Q: What surface of the target does the binder cover?

A: The binder, a nanobody, lies across a sheet of strands on ZrgA, a zinc uptake protein from Vibrio. Acidic and polar side chains mingle there with hydrophobic ones. All structures and outcomes here are computed, not measured.

Q: These are the sequences, each numbered sequentially rather than by an antibody scheme.

Target: MKPTILAVVIGMAVSTNVLANEEFRSHEAHVHGKVEVNIAQDGQELLVEVTAPGADVVGFEHAPKTAEQKALFEQAIAQLNKPEELFGFNNTSCTLKFKSVTNTLEGDHDDHEGHDHSEGGHGEFTAEYHYQCSDIANLNTVNTQWFSKFSNTKSMTVNLLTDSVQTQEVLNAERVSFRF

Starting binder: QVQLQESGGGLVQAGGSLRLSCAASGGAFSLYNMGWFRQAPGKEREFVAASIRRDGETYYADSVRGRFTISRDNAKNTVYLEMNSLKPEDTAVYYCAARVGPLEQFRDPSRIRFWGQGTQVTVSS

Here is the predicted structure of the unmutated complex.
Amino acid sequence: MKPTILAVVIGMAVSTNVLANEEFRSHEAHVHGKVEVNIAQDGQELLVEVTAPGADVVGFEHAPKTAEQKALFEQAIAQLNKPEELFGFNNTSCTLKFKSVTNTLEGDHDDHEGHDHSEGGHGEFTAEYHYQCSDIANLNTVNTQWFSKFSNTKSMTVNLLTDSVQTQEVLNAERVSFRF
Amino acid sequence: QVQLQESGGGLVQAGGSLRLSCAASGGAFSLYNMGWFRQAPGKEREFVAASIRRDGETYYADSVRGRFTISRDNAKNTVYLEMNSLKPEDTAVYYCAARVGPLEQFRDPSRIRFWGQGTQVTVSS
């Protein structure tokens, strides 16, 4: 049985070589006030990846210029490097094994090869946290303090993929956790 | 942090075959969707194939379906692209790519988290 109908619709996204991507300047991947979080499990390991607009994290989307902007920038980096103040996981004990906070606002990375970073002023922060969790099979709740730390964010879309569950949840200042 | 290194590119005549490899280091390989993009001269980088996380679901661009096969070996932290029945229009730099999250984030090159350095494939007629 060949399920070609769905492929045809996605194959109409063959317009992937369509100029629209350049004309939109990746606008759809970047919405102020919206943070994306991808959470993936493999065995006892858990990865959390956060993508947040510069507007949400520091209030601007360019390299910091003033002393005030530099201070906000440093405070934001410090906060993103403390994932224990941003995310919690119930019913399991997770130990942070690796973290990485990067951004596109500073623009002094000189070893990005062959790729056009959008020089058009989109600024994003990416935080990646890797954990080893003992009893991860018991994990059933993700909670966040993101909205109390970054008040410009209006919603957070969490894409969760564990060994047994695939779900998408939307969090906000009135809903800071979900069970699964 | 994941680091990706491609190998296996080269010059091949139309109708021929090549196998690309992408070795990953610095992370939990099985947590990532892995795949391949390519960029021909003067063109935008385009999706070729994806192997979605450790259970091995695979997806292909229509232009390569039936000719290319993606596979992954989690024990070796490596993803492969077997390219058969190569055509001159397959000439491009091929990039290994990695990203967690849903498939739609993977198909968009602006959403890819980690890129390899690229390997040149040239198909002569």

Where do they meet?

A: The binder's CDR1 sits over target A40 to D42 and L47, and CDR2 reaches target L161. CDR3 spans the target's N38 and its acidic E36, E49 and E128.

Q: How does the binder edit R113V, in CDR3, fare?

A: It ranks far better and becomes the running best. The arginine forms salt bridges with target E49 and E128 and rests on T126, whereas valine only grazes them. The binder resettles, gaining hydrogen bonds from its R53 to the backbone of target L161 and T162, and from its R99 to target T51. A shorter side chain may allow a fit worth more than the salt bridges.

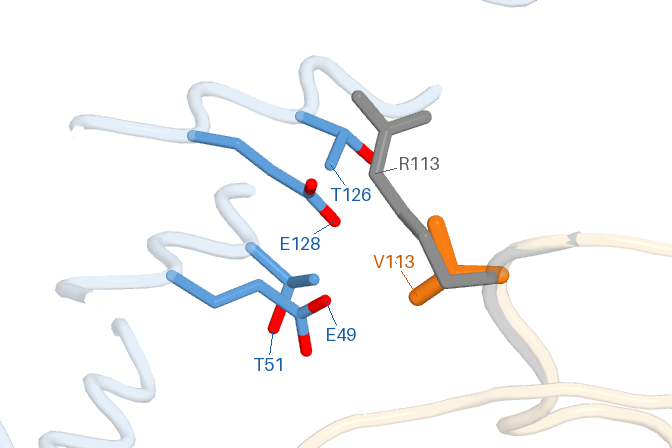
R113V near target E49, T51, T126 and E128, with the old binder laid onto the new pose, the old side chain gray, the new orange and target residues blue. Only one of the repeated predictions is pictured each time, with dashes for its possible hydrogen bonds; the text counts only contacts that most of the models share.

Q: What about Y32F+R99G?

A: This candidate ranks far worse, with no reliable pose. In CDR1, Y32 lies against target L47 and hydrogen bonds to E128, while R99 in CDR3 pairs with target E49 and bonds to T51. Phenylalanine lacks the hydroxyl and glycine the whole side chain, so either loss could be responsible.

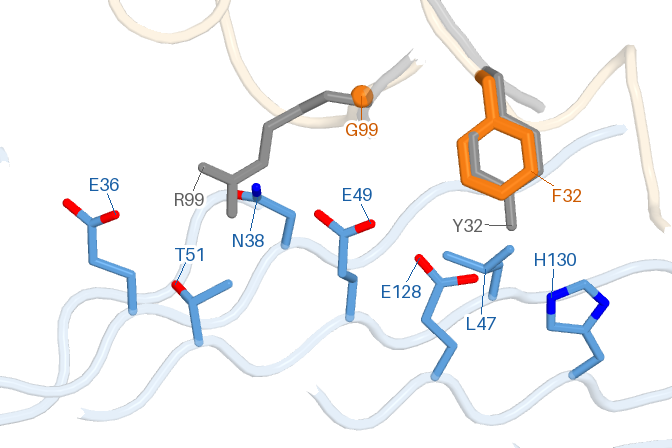
Y32F+R99G laid onto the earlier pose, near target L47, E49, T51 and E128.

Q: And R107L+F114H, both in CDR3?

A: The pair ranks better and is carried forward. Position 107 makes no lasting target contact with either residue. Histidine at 114 keeps phenylalanine's packing against target E128 and adds a hydrogen bond to it. A polar ring plausibly suits that carboxylate, though the pose moves and neither edit is tried alone.

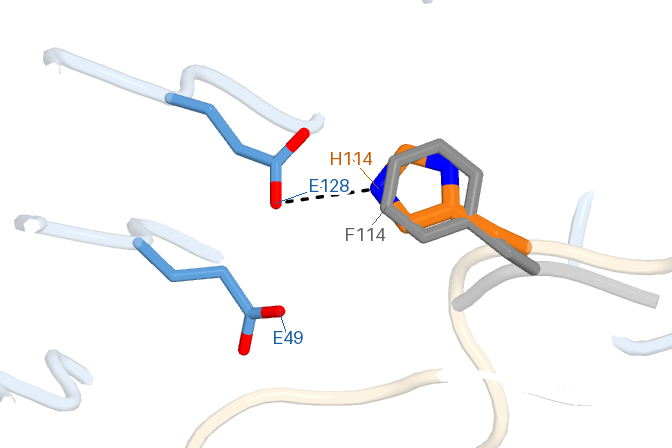
F114H beside target E49 and E128.

Q: What does R53I do in CDR2?

A: It ranks far worse. R53 hydrogen bonds to the backbone of target Q41 and L161 and leans on L161, while isoleucine holds no contact. The binder's R54 takes over part of that role in a shifted pose, apparently without making up for it. A rigid, branched side chain may suit this loop poorly.

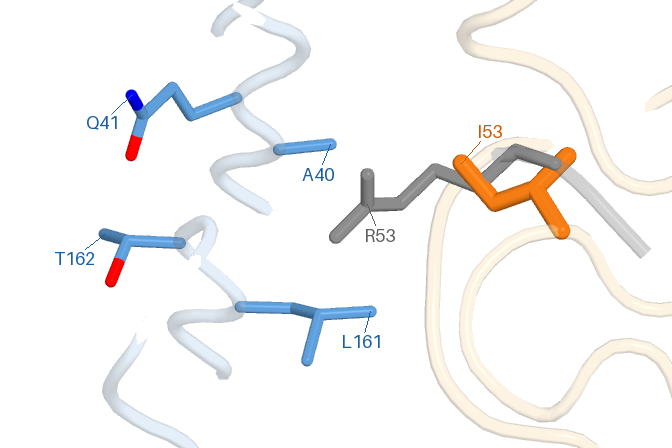
R53I near target A40, Q41, L161 and T162.

Q: How does A28S+R54V compare?

A: It ranks worse than the running best. In CDR1, position 28 trades packing on target H130 for a hydrogen bond to E45. In CDR2, R54 gives up a salt bridge with target D163, and valine finds no steady partner. That loss may outweigh the new bond.

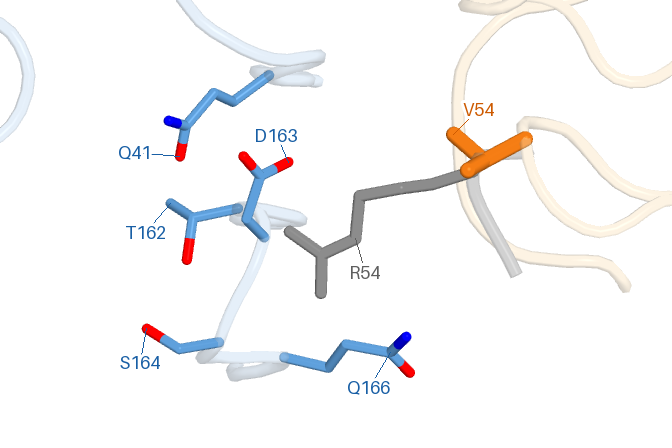
R54V near target Q41, T162 and D163.

Q: What happens with I112T+V113N in CDR3?

A: The ranking is far worse. Position 112 exchanges a backbone hydrogen bond to target H115 for a bond to E124, and asparagine loses valine's light touch on target E49, T51 and T126. As the binder moves, its V100 loses a backbone bond to target E49, and its A28 and H114 lose their packing. These more polar residues seem to unsettle the fit beyond their own positions.

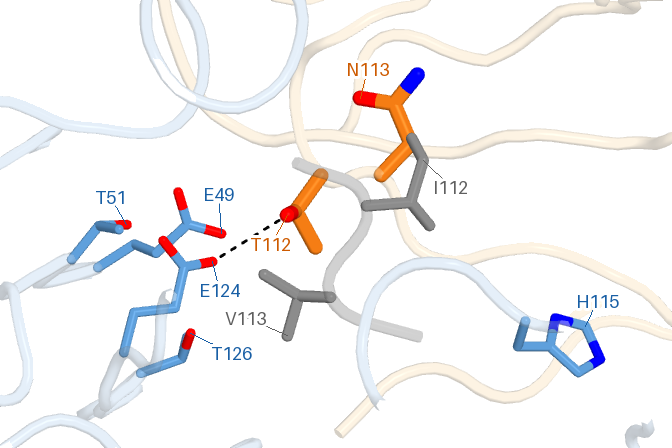
I112T+V113N near target E49, T51, H115, E124 and T126.

Q: And A28S+R53G+R54V+D55G?

A: This candidate ranks better and becomes the running best. Binder S28 bonds to target E45 and, through its backbone, to H130. Neither glycine holds a contact, and the arginines' bonds to target Q41, L161 and D163 are gone, but V54 now nestles against target A40, L161 and T162. In the new pose, binder V2 meets target F98, Y32 packs against H130, and S30 switches from D42 to E45.

Since A28S+R54V alone ranks worse, the added glycines make the difference in this setting. They probably let CDR2 bend so that valine reaches the hydrophobic patch, which would explain why R53 can go here although isoleucine replaces it poorly.

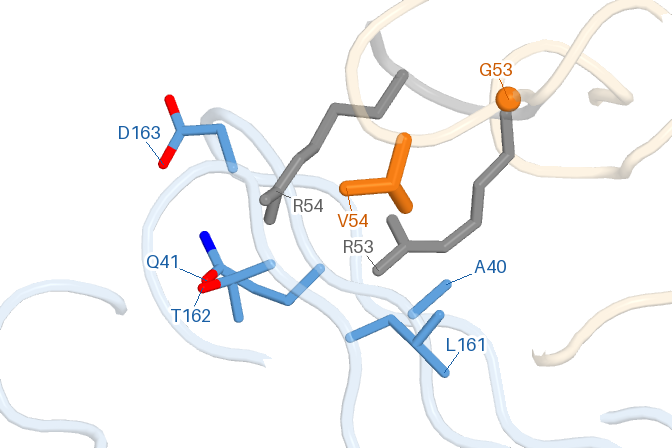
R53G and R54V near target A40, L161, T162 and D163, with the old binder laid onto the new pose.

Q: What comes of V100A+D108V in CDR3?

A: It ranks about the same, and the running best stays. Alanine keeps the backbone hydrogen bonds to target N38 and E49, while its packing moves from N38 to L47. Valine at 108 settles against target R25, which aspartate only brushes. The backbone may matter more than the side chain at 100, or the edits may offset each other.

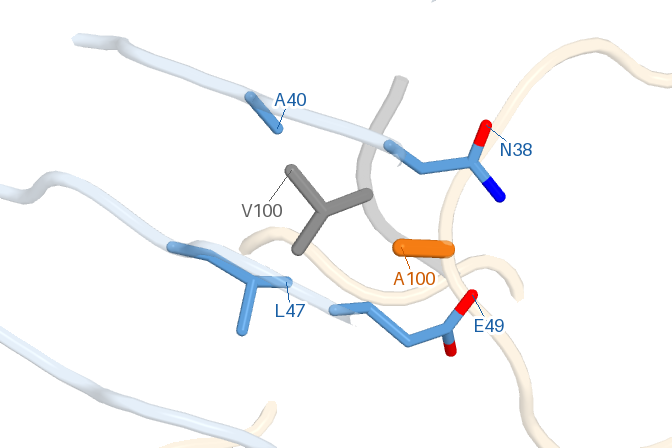
V100A among target N38, A40, L47 and E49.

Q: How about G26T+L31Q+Y32Q+V54Y?

A: It ranks far worse, and no dependable pose emerges. Binder G26 only skims the target, but L31 sits among target A40, Q41, D42, E45 and L47, and Y32 contacts L47, E128 and H130. Glutamines make that hydrophobic contact polar, and tyrosine may be too large for V54's place by target L161. No single edit can be blamed.

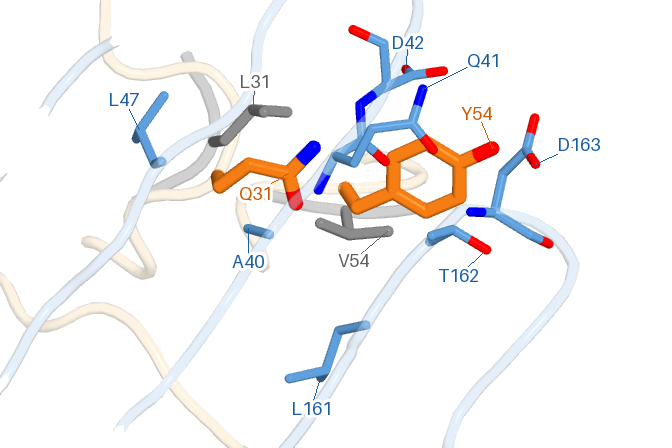
L31Q and V54Y laid onto the earlier pose, near target A40, D42, L47 and L161.

Q: Where does S28P+L31M+Q105G+H114F land?

A: It ranks far worse, also without a trustworthy pose. The edits remove side chains that hydrogen bond to the target: S28 to E45, Q105 to N38 and H114 to E128. Proline also constrains the CDR1 backbone, and methionine replaces a well-packed leucine with a floppier chain. Any of these could contribute.

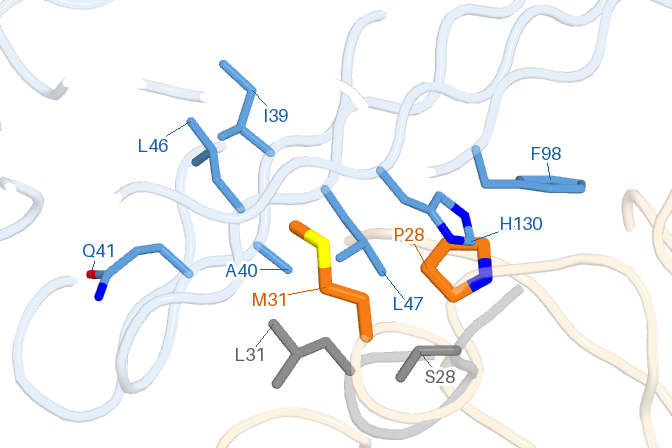
L31M and S28P laid onto the earlier pose, near target A40, Q41, L47 and H130.

Q: What does L31H do by itself?

A: This single edit ranks far worse. Histidine bonds to the backbone of target Q41 and touches D42 and L161, but abandons leucine's packing on A40, E45 and L47. Binder S28 loses its bonds to target E45 and H130, and V2 leaves F98. Leucine's hydrophobic shape appears to hold CDR1 in place.

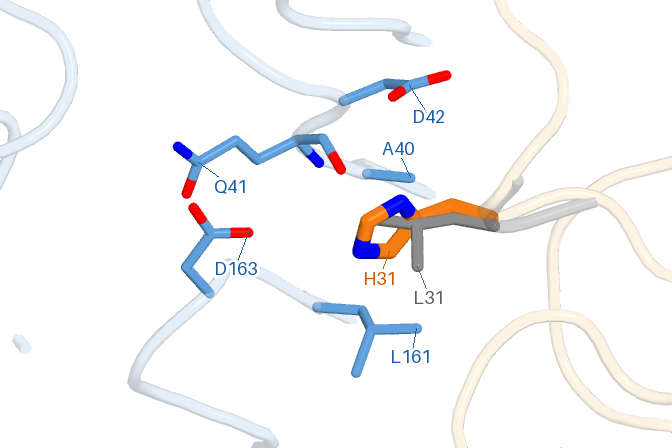
L31H near target A40, Q41, D42 and L161, with the old binder laid onto the new pose.

Q: And G26Y+Y32L+L103P+D108N?

A: The candidate ranks far worse. The new Y26 lies on target L47 and H130, where Y32 used to pack, while L32 holds no contact and the tyrosine's bonds to target E128 and H130 disappear. Position 103 stays out of contact, and N108 reaches target H27 and the E28 backbone. Binder S28 and V2 lose their contacts too, so the disruption of CDR1 may outweigh the gains.

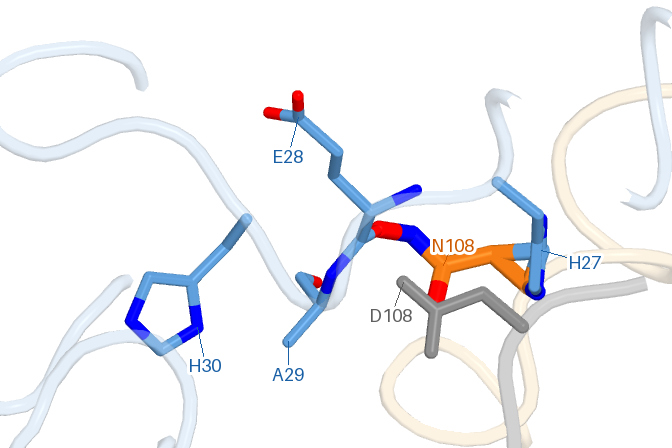
D108N near target H27, E28, A29 and H30, with the old binder laid onto the new pose.

Q: What about G101S+L107M+D108G+S110P in CDR3?

A: It ranks far worse and yields no credible pose. Contacts explain little: binder G101 just brushes target N38 and L161, D108 grazes R25, and the others have no steady partner. Moving a glycine and adding a proline could distort the loop.

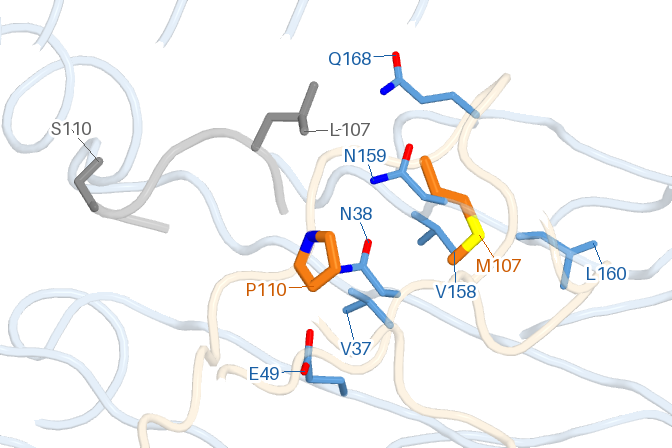
S110P and L107M laid onto the earlier pose, with target N38, E49 and N159.

Q: How does S28Q rank?

A: About level with the running best, which is kept. Glutamine retains the backbone bond to target H130 but loses the bond to E45, and binder R111 slips off target A29. Serine's bond to E45 therefore looks dispensable.

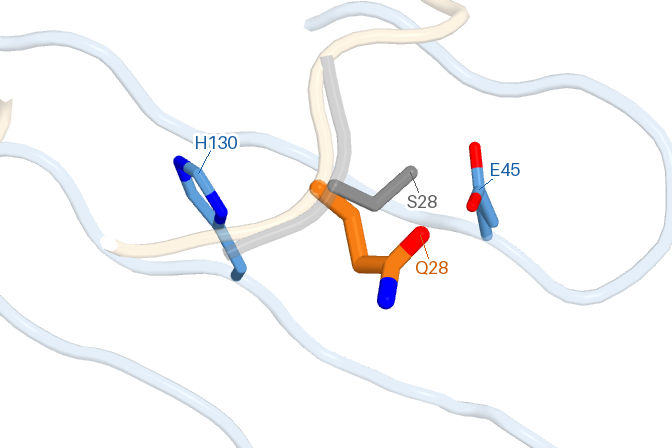
S28Q near target E45 and H130, with the old binder laid onto the new pose.

Q: And G27F+S28D+Y59T+S110D?

A: This set ranks far worse. Binder F27 packs against target F98 and H130, which glycine only skims, but D28 puts a negative charge beside target E45 in place of serine's hydrogen bonds. T59 stays out of contact, D110 grazes target A29 and H117, and binder V54 loses target T162. Repulsion is a plausible cause, though it is not isolated.

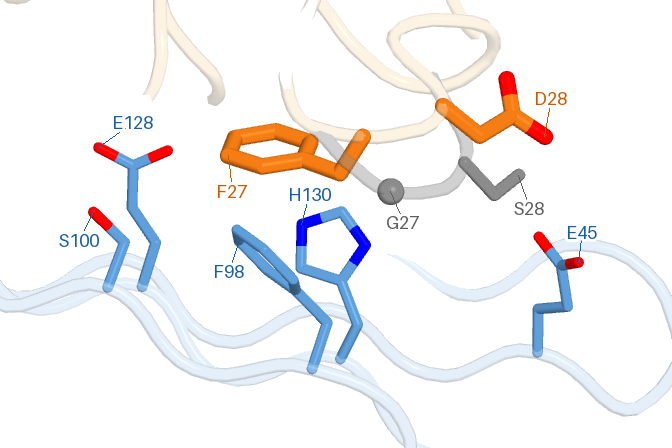
G27F and S28D near target E45, F98 and H130.

Q: Which design is best overall?

A: The one carrying A28S+R53G+R54V+D55G+R107L+R113V+F114H. It ranks far better than the start, with a confidently predicted interface.

Final binder: QVQLQESGGGLVQAGGSLRLSCAASGGSFSLYNMGWFRQAPGKEREFVAASIGVGGETYYADSVRGRFTISRDNAKNTVYLEMNSLKPEDTAVYYCAARVGPLEQFLDPSRIVHWGQGTQVTVSS

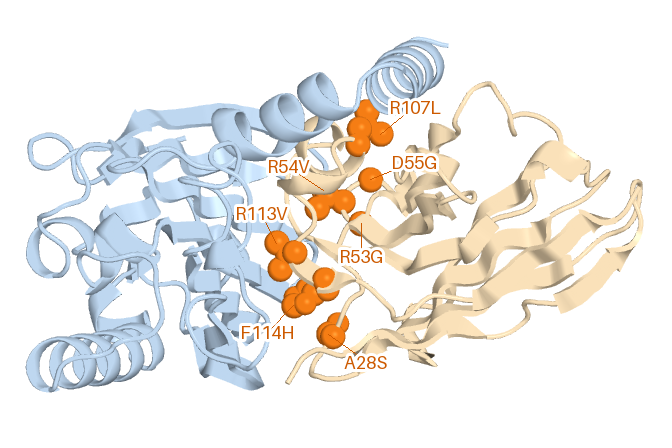
The final complex, with the target pale blue, the binder pale orange and side chains that differ from the start as orange spheres.

Q: What does this target want from a binder?

A: The predictions favor hydrophobic contacts bordered by hydrogen bonds. In CDR1, that means leucine at 31 against target A40 and L47, tyrosine at 32 reaching E128 and H130, and a neutral polar residue at 28. In CDR2, they favor valine at 54 against target L161, provided glycines flank it.

In CDR3, the best design pairs R99 with target E49 and R111 with E36, bonds Q105 and the backbone of a small residue at 100 to target N38, and sets H114 against E128. At 113, valine is favored over arginine, despite the acidic surroundings.

The predictions argue against histidine at 31 and isoleucine at 53. On weaker evidence from combined edits, they also disfavor replacing Y32 or R99, making 112 and 113 polar, placing an acid beside target E45, and rearranging glycines and prolines in CDR3.